# Fitting a minibinder to a plant peroxidase

A patch of greasy side chains bordered by charges poses two problems for a binder. It must cover the nonpolar surface closely enough to exclude water, while leaving each charged group either solvated or suitably paired. The site considered here, on the putative chloroplastic/mitochondrial L-ascorbate peroxidase 6 of flowering plants, sets a phenylalanine and a proline among lysine, arginine and glutamate side chains.

Target sequence: MSSSAVCPASDPAQLKSAKEDIRGILKTTFCHPILVRLGWHDAGTYDKNIAEWPQCGGANGSLRFEIELKHAANAGLVNALKLLQPIKDKYSGVTYADLFQLASATAIEEAGGPKIPMKYGRVDVSGPEQCPPEGKLPGKTAG

Starting minibinder, 91 residues long: QSARYKLYKNAYKALKKYAKDTKDKEAKKDLKDLKKLLKKLKDKESEKTFDKAEKKIGRLLLIFDAALMVIPESEYTDDHKEFYKTFPGLQ

All structures and effects described here came from model predictions, and none was tested in the laboratory. A script chose swaps in the binder, and each variant was compared with the best design so far, called the parent sequence.

## 1. E54L

E54L was predicted to strengthen binding. In the binder's third helix, Glu54 had formed a salt bridge with target Lys27 but also sat near the negative charge of target Glu110. Leucine removed that repulsion and nestled against target Leu26, Lys27, Phe30 and His32. Binder Asp51 also lost its bridge to the lysine, while binder Glu47 gained one. The swap was carried forward.

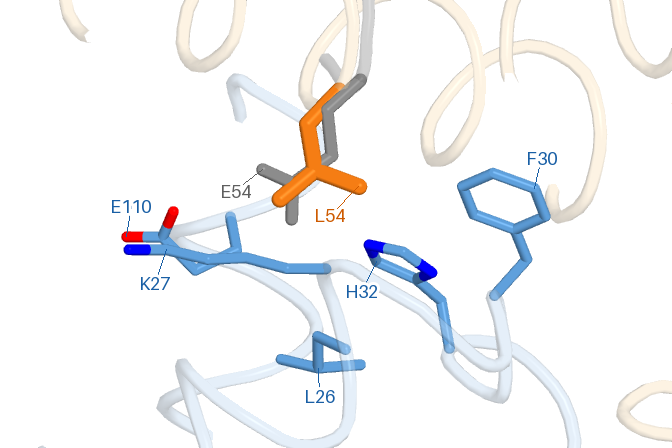
E54L, with the old side chain in gray, the new one in orange, and target Leu26, Lys27, Phe30, His32 and Glu110 in blue. Only one of the repeated predictions is pictured each time, with dashes for its possible hydrogen bonds; some don't hold up in repeat predictions, and the text doesn't count them.

## 2. L7P + E47R + K55A

L7P + E47R + K55A came out far behind in the prediction, with no reliable binding pose. Binder Leu7 had covered target Thr28 and Phe30, while binder Glu47 and Lys55 had paired with target Lys27 and Glu110, respectively. Proline could distort the first helix, and the other swaps removed complementary charges, so any of them might have contributed.

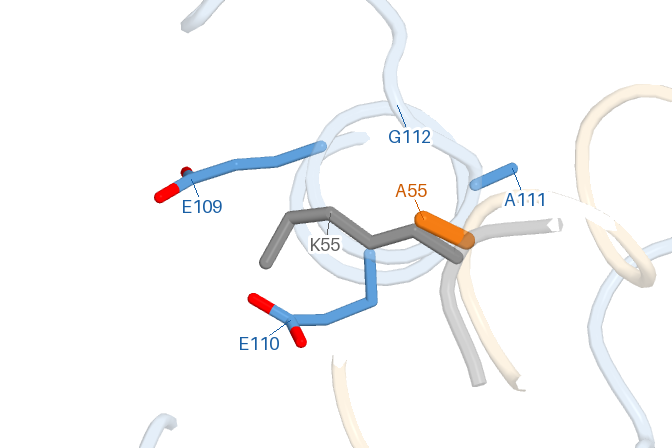
K55A overlaid on the parent's pose, beside target Glu109, Glu110, Ala111 and Gly112.

## 3. L54R + G58T

By the model, L54R + G58T was much less likely to bind, and its placement was uncertain. Arginine would bring a positive charge toward target Lys27. Threonine would add a branched side chain where binder Gly58 had just grazed target His32 and Ala111. Repulsion and crowding were both plausible.

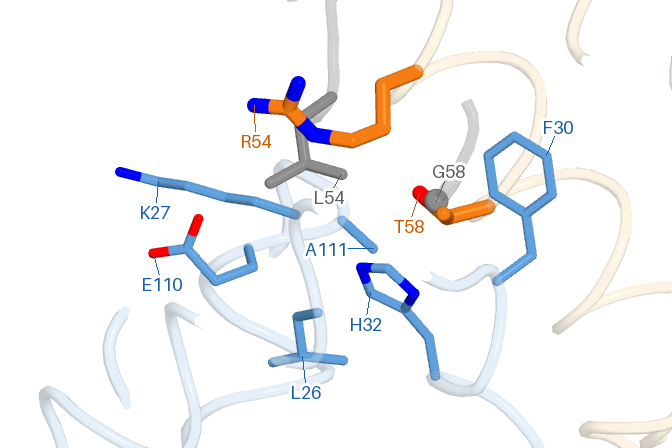
L54R + G58T among target Lys27, Phe30, His32, Glu110 and Ala111.

## 4. T22S + G89V

The predicted effect of T22S + G89V was positive. Binder loop position 22 made no lasting target contact with either side chain. In the binder's tail, Gly89 had shared a backbone hydrogen bond with target Ile34, whereas Val89 rested against target Cys31. That nonpolar contact may have helped, though neither swap was tried alone. Both joined the parent sequence.

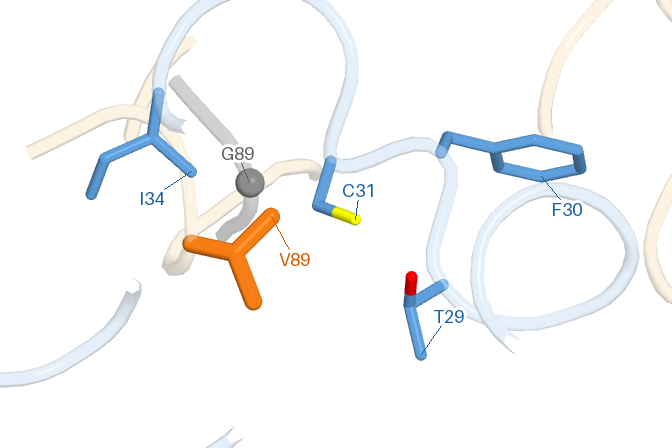
G89V beside target Thr29, Phe30, Cys31 and Ile34.

## 5. L7M + Y8L

L7M + Y8L was expected to reduce affinity sharply. Both first-helix positions still touched target Phe30, but binder Met7 no longer reached target Thr28. Binder Leu8, lacking tyrosine's hydroxyl, lost the hydrogen bond to the backbone of target Lys27. Binder Glu47 also lost its salt bridge, and Leu54 some of its packing. Simply keeping these positions greasy was apparently not enough.

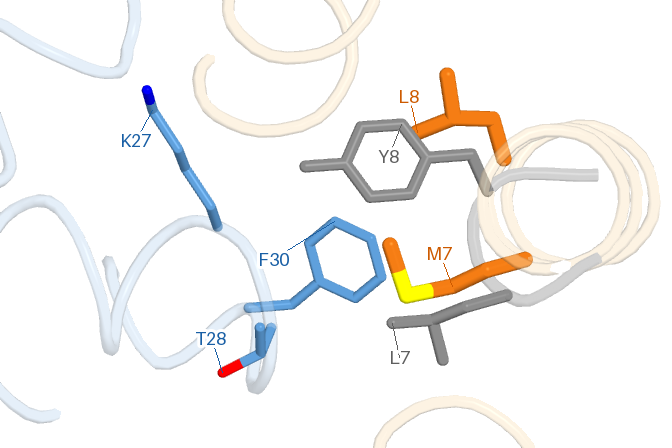
L7M + Y8L with target Lys27, Thr28 and Phe30.

## 6. D51E + L90M

With D51E + L90M, binding was predicted to weaken greatly, and no dependable pose emerged. Binder Asp51 had only brushed target Lys27, while Leu90 in the binder's tail had lain against target Pro33 and made a backbone hydrogen bond to target Arg37. A more flexible methionine might have loosened the tail, but the swaps could not be separated.

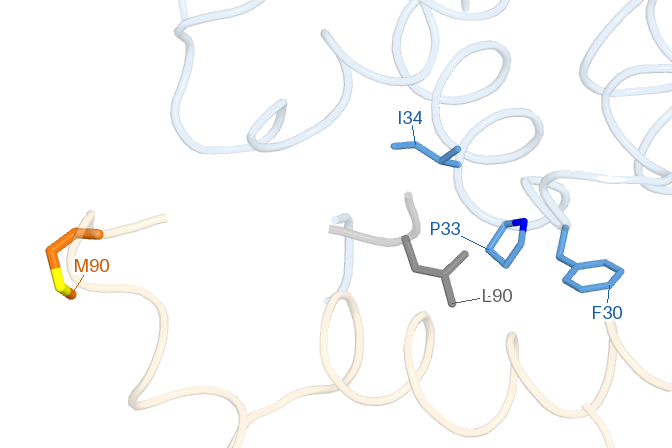
L90M superimposed on the parent's pose, near target Phe30, Pro33 and Ile34.

## 7. E47Y + L54W + K55Y

The prediction put E47Y + L54W + K55Y far behind, without a convincing complex. The tyrosines removed the charges that had paired the third helix with target Lys27 and Glu110. Tryptophan also demanded much more room than leucine beside target Phe30 and His32, so both charge and shape may have suffered.

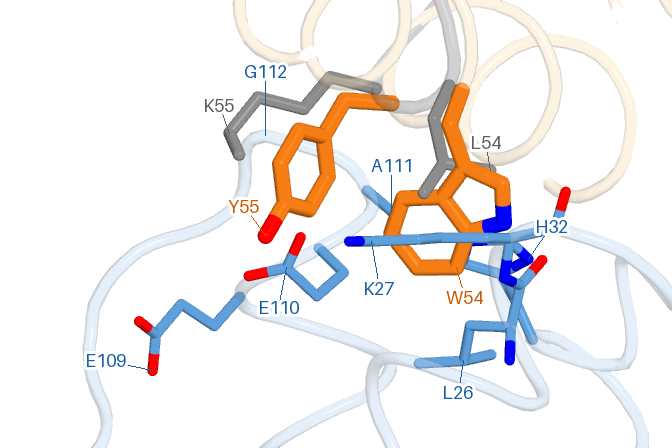
L54W + K55Y laid onto the parent's pose, with target Leu26, Lys27, His32 and Glu110.

## 8. P88Q

P88Q alone made the design much less likely to bind, by the model, leaving its position unresolved. Binder Pro88 had scarcely touched target Asn79, so direct contacts did not explain the result. Proline restricts backbone motion and may have held the neighboring tail residues in a useful shape.

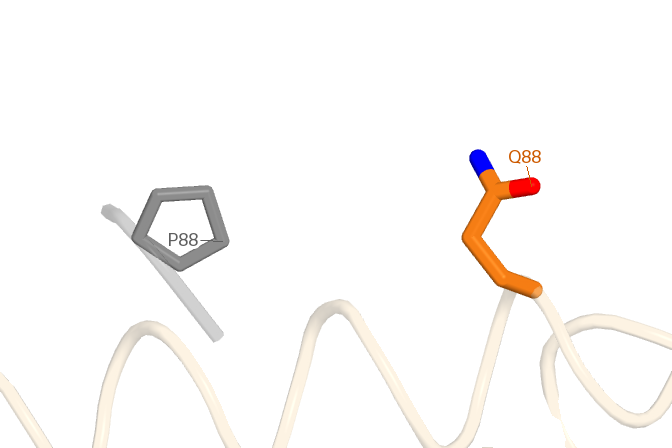
P88Q overlaid on the parent's pose, with no target residue close enough to draw.

## 9. A11P + L61Q

A11P + L61Q had a strongly negative predicted effect and gave no trustworthy pose. Binder Ala11 and Leu61 had met target Phe30 from different helices, with the leucine also covering target Pro33. Proline could disturb the first helix, while glutamine would press a polar amide against nonpolar rings.

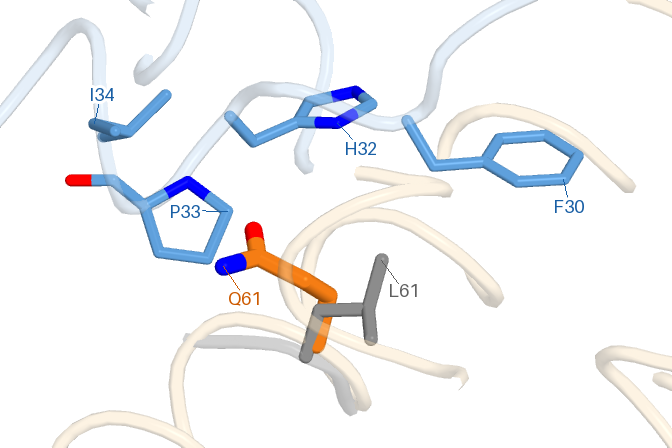
L61Q placed on the parent's pose, beside target Phe30, His32, Pro33 and Ile34.

## 10. L54S

L54S came out about level in the prediction and was not adopted. Serine only skimmed target Leu26, Lys27, His32 and Glu110, while binder Asp51 regained its bridge to target Lys27. Since losing leucine's packing cost so little, the earlier gain from E54L may have owed much to removing a negative charge near target Glu110.

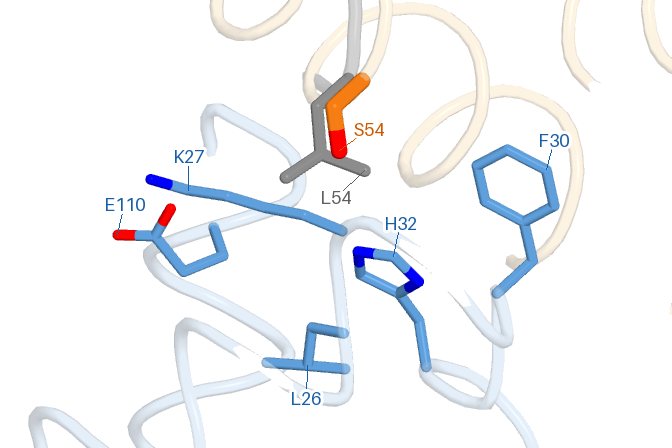
L54S with target Leu26, Lys27, Phe30, His32 and Glu110.

## 11. L54F

L54F was predicted to weaken binding substantially. Phenylalanine kept leucine's partners and also reached target Glu110, but target Lys27 lost its hydrogen bond and packing with binder Tyr8, along with its salt bridge to binder Glu47. The larger ring probably fitted only by disturbing its neighbors.

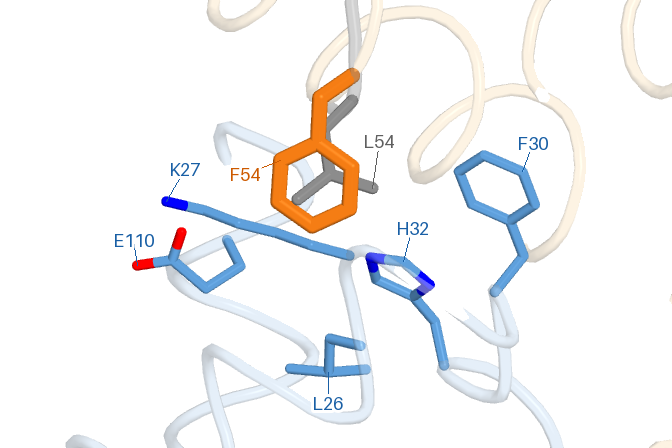
L54F among target Leu26, Lys27, Phe30, His32 and Glu110.

## 12. R4K

R4K left expected affinity about unchanged, and the parent sequence stayed. In the first helix, binder Arg4 had leaned on target Lys27 despite their like charges, whereas Lys4 made no persistent contact. Binder Glu47 lost its salt bridge, and binder Lys55 gained a hydrogen bond to the backbone of target Glu109. These changes may have offset one another.

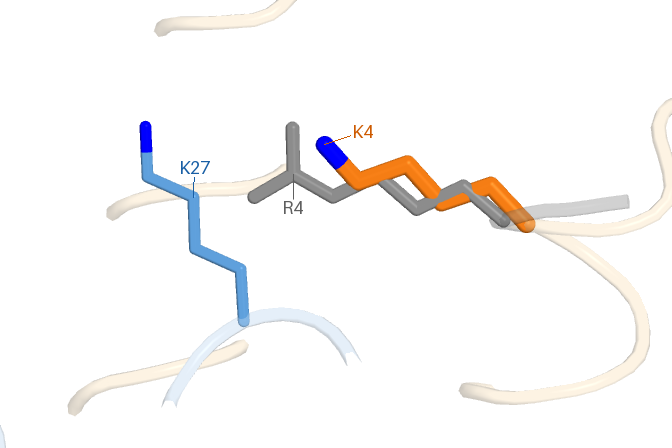
R4K beside target Lys27.

## 13. A11P + R59K

A11P + R59K came out behind in the prediction. Binder Pro11 still touched target Phe30, and position 59 remained marginally in contact with target Ala111. However, binder Leu7 slipped off the phenylalanine and binder Tyr8 stopped packing against target Lys27, consistent with a distorted first helix. The loss was milder than with A11P + L61Q, suggesting that the glutamine had carried its own cost.

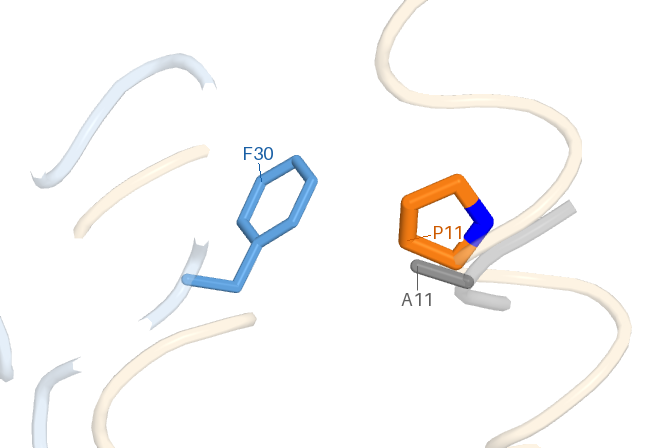
A11P next to target Phe30.

## 14. A19S + D21E + M69R

A19S + D21E + M69R was expected to enhance affinity, and all were kept. Binder positions 19 and 21 had no regular target partners. Like the methionine before it, binder Arg69 lay against target Arg37, now bringing like charges together, and binder Asp65 lost its bridge to that residue. Those contacts did not explain the gain. It may have arisen in the tail, where binder Val89 gained a backbone hydrogen bond to target Asn79 and binder Leu90 reached target Cys31.

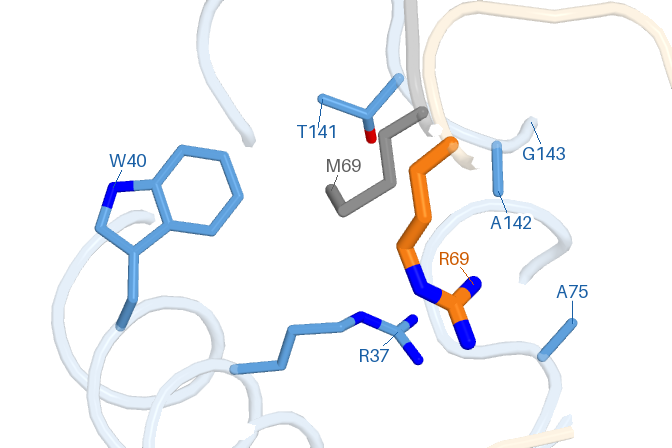
M69R with target residues including Arg37, Trp40 and Ala75.

## 15. F50Y + T86A

F50Y + T86A came out ahead in the prediction and became the parent sequence. These positions, in the binder's third and fourth helices, had no sustained target contact before or after. Binder Lys55 gained packing against target Ala111, while binder Tyr8 lost its packing against target Lys27. The contacts offered no clear explanation.

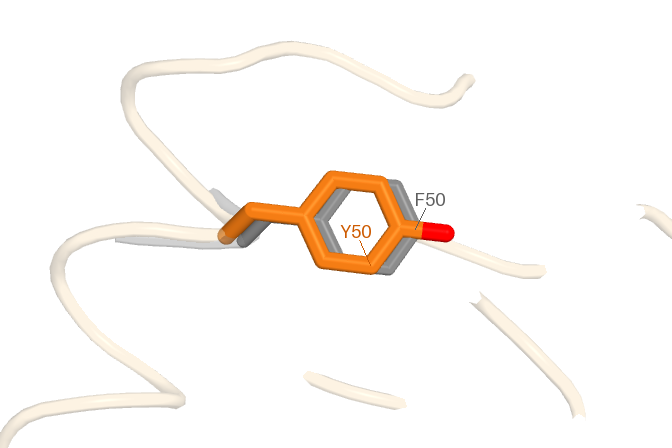
F50Y, with no target residue near enough to be shown.

## 16. L7R + V89L

The predicted effect of L7R + V89L was roughly neutral, so neither swap was retained. Binder Arg7 still met target Thr28 but left Phe30. Binder Leu89 traded packing on target Cys31 for Thr29 and Asn79, preserving its backbone hydrogen bond. Both positions seemed to allow some variety, although opposing effects could have canceled.

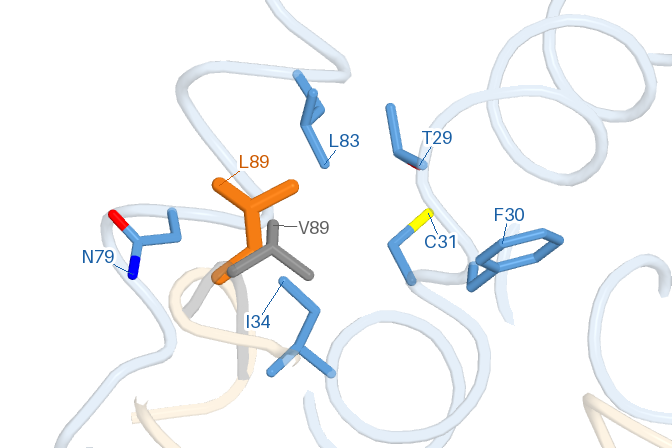
V89L near target Thr29, Cys31, Ile34 and Asn79.

## 17. E47H + L90F

E47H + L90F was predicted to weaken binding severely. Binder His47 gave up the bridge to target Lys27, and binder Phe90 lost leucine's hold on target Cys31, Pro33 and Ile34. The tail's backbone hydrogen bonds to target Asn79 vanished too. Because R4K had shed the same salt bridge at little cost, a dislodged tail seemed the likelier cause.

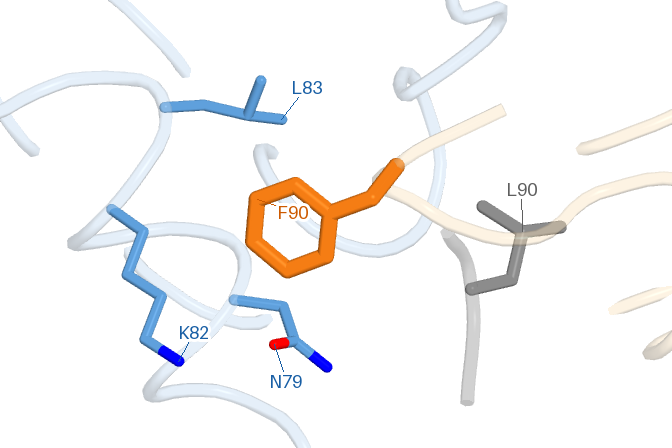
L90F with the old binder laid onto the new pose, near target Asn79, Lys82 and Leu83.

## 18. A11V + L54A

The model rated A11V + L54A less likely to bind. Binder Val11 stayed against target Phe30, while Ala54 surrendered leucine's packing and hardly reached target Lys27, His32 and Glu110. Serine had been tolerated at position 54, so small size alone was an unconvincing explanation. Valine, which suits helices less well than alanine, may have contributed.

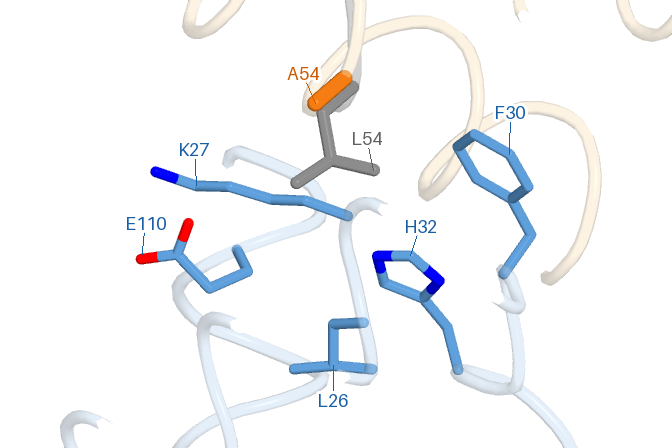
L54A beside target Leu26, Lys27, Phe30, His32 and Glu110.

## 19. I57M + G58L + V89R

For I57M + G58L + V89R, the predicted effect was strongly negative, with no well-defined pose. Binder Ile57 had pressed on target Phe30, binder Gly58 had lain near target His32 and Ala111, and binder Val89 had covered target Cys31. Altered packing, bulk in place of glycine or a charge on nonpolar surface could each have been responsible.

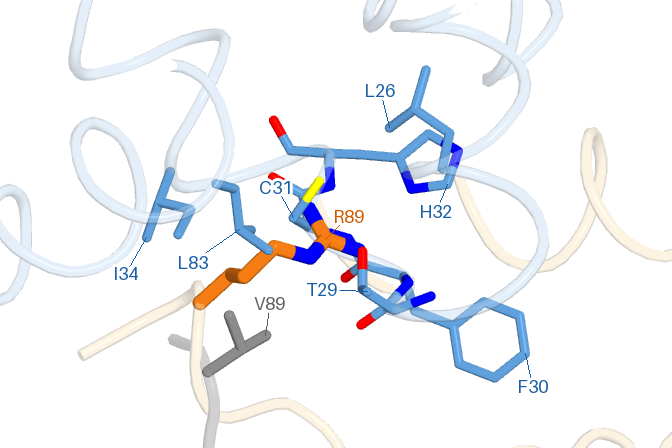
V89R overlaid on the parent's pose, near target Thr29, Phe30, Cys31 and Ile34.

## What this target wants from a binder

The best design was variant 15, which came out far ahead of the start in the prediction and had a confidently modelled interface. It carried A19S + D21E + T22S + F50Y + E54L + M69R + T86A + G89V.

Final sequence: QSARYKLYKNAYKALKKYSKESKDKEAKKDLKDLKKLLKKLKDKESEKTYDKALKKIGRLLLIFDAALRVIPESEYTDDHKEFYKAFPVLQ

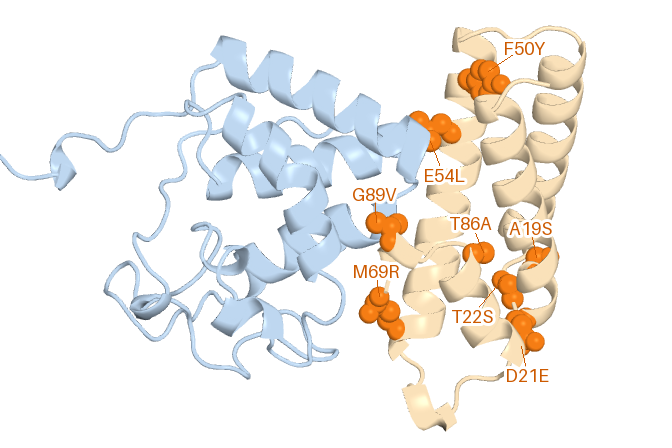
The final complex, with the target in pale blue, the binder in pale orange and side chains that differ from the start as orange spheres.

The predictions favored a largely nonpolar cradle for target Phe30, built from binder Leu7, Tyr8, Ala11, Leu54, Ile57 and Leu61, with the tyrosine also hydrogen bonding to the backbone of target Lys27. Binder Leu62 extended this surface across target His32, Pro33, Val36 and Ala111. Position 54 did best with an uncharged side chain of modest size, leucine or serine.

In the binder's tail, they favored Pro88, an aliphatic residue at 89 and Leu90 against target Cys31, Pro33 and Ile34, with backbone hydrogen bonds to target Asn79. At the rim, binder Glu47 and Lys55 complemented target Lys27 and Glu110, although individual salt bridges appeared dispensable.

The clearest things to avoid were an aromatic ring at binder position 54 and glutamine in place of Pro88. Less directly, combined swaps argued against proline in the first helix, losing Tyr8, bulk at 58, a polar residue at 61 and replacing Leu90.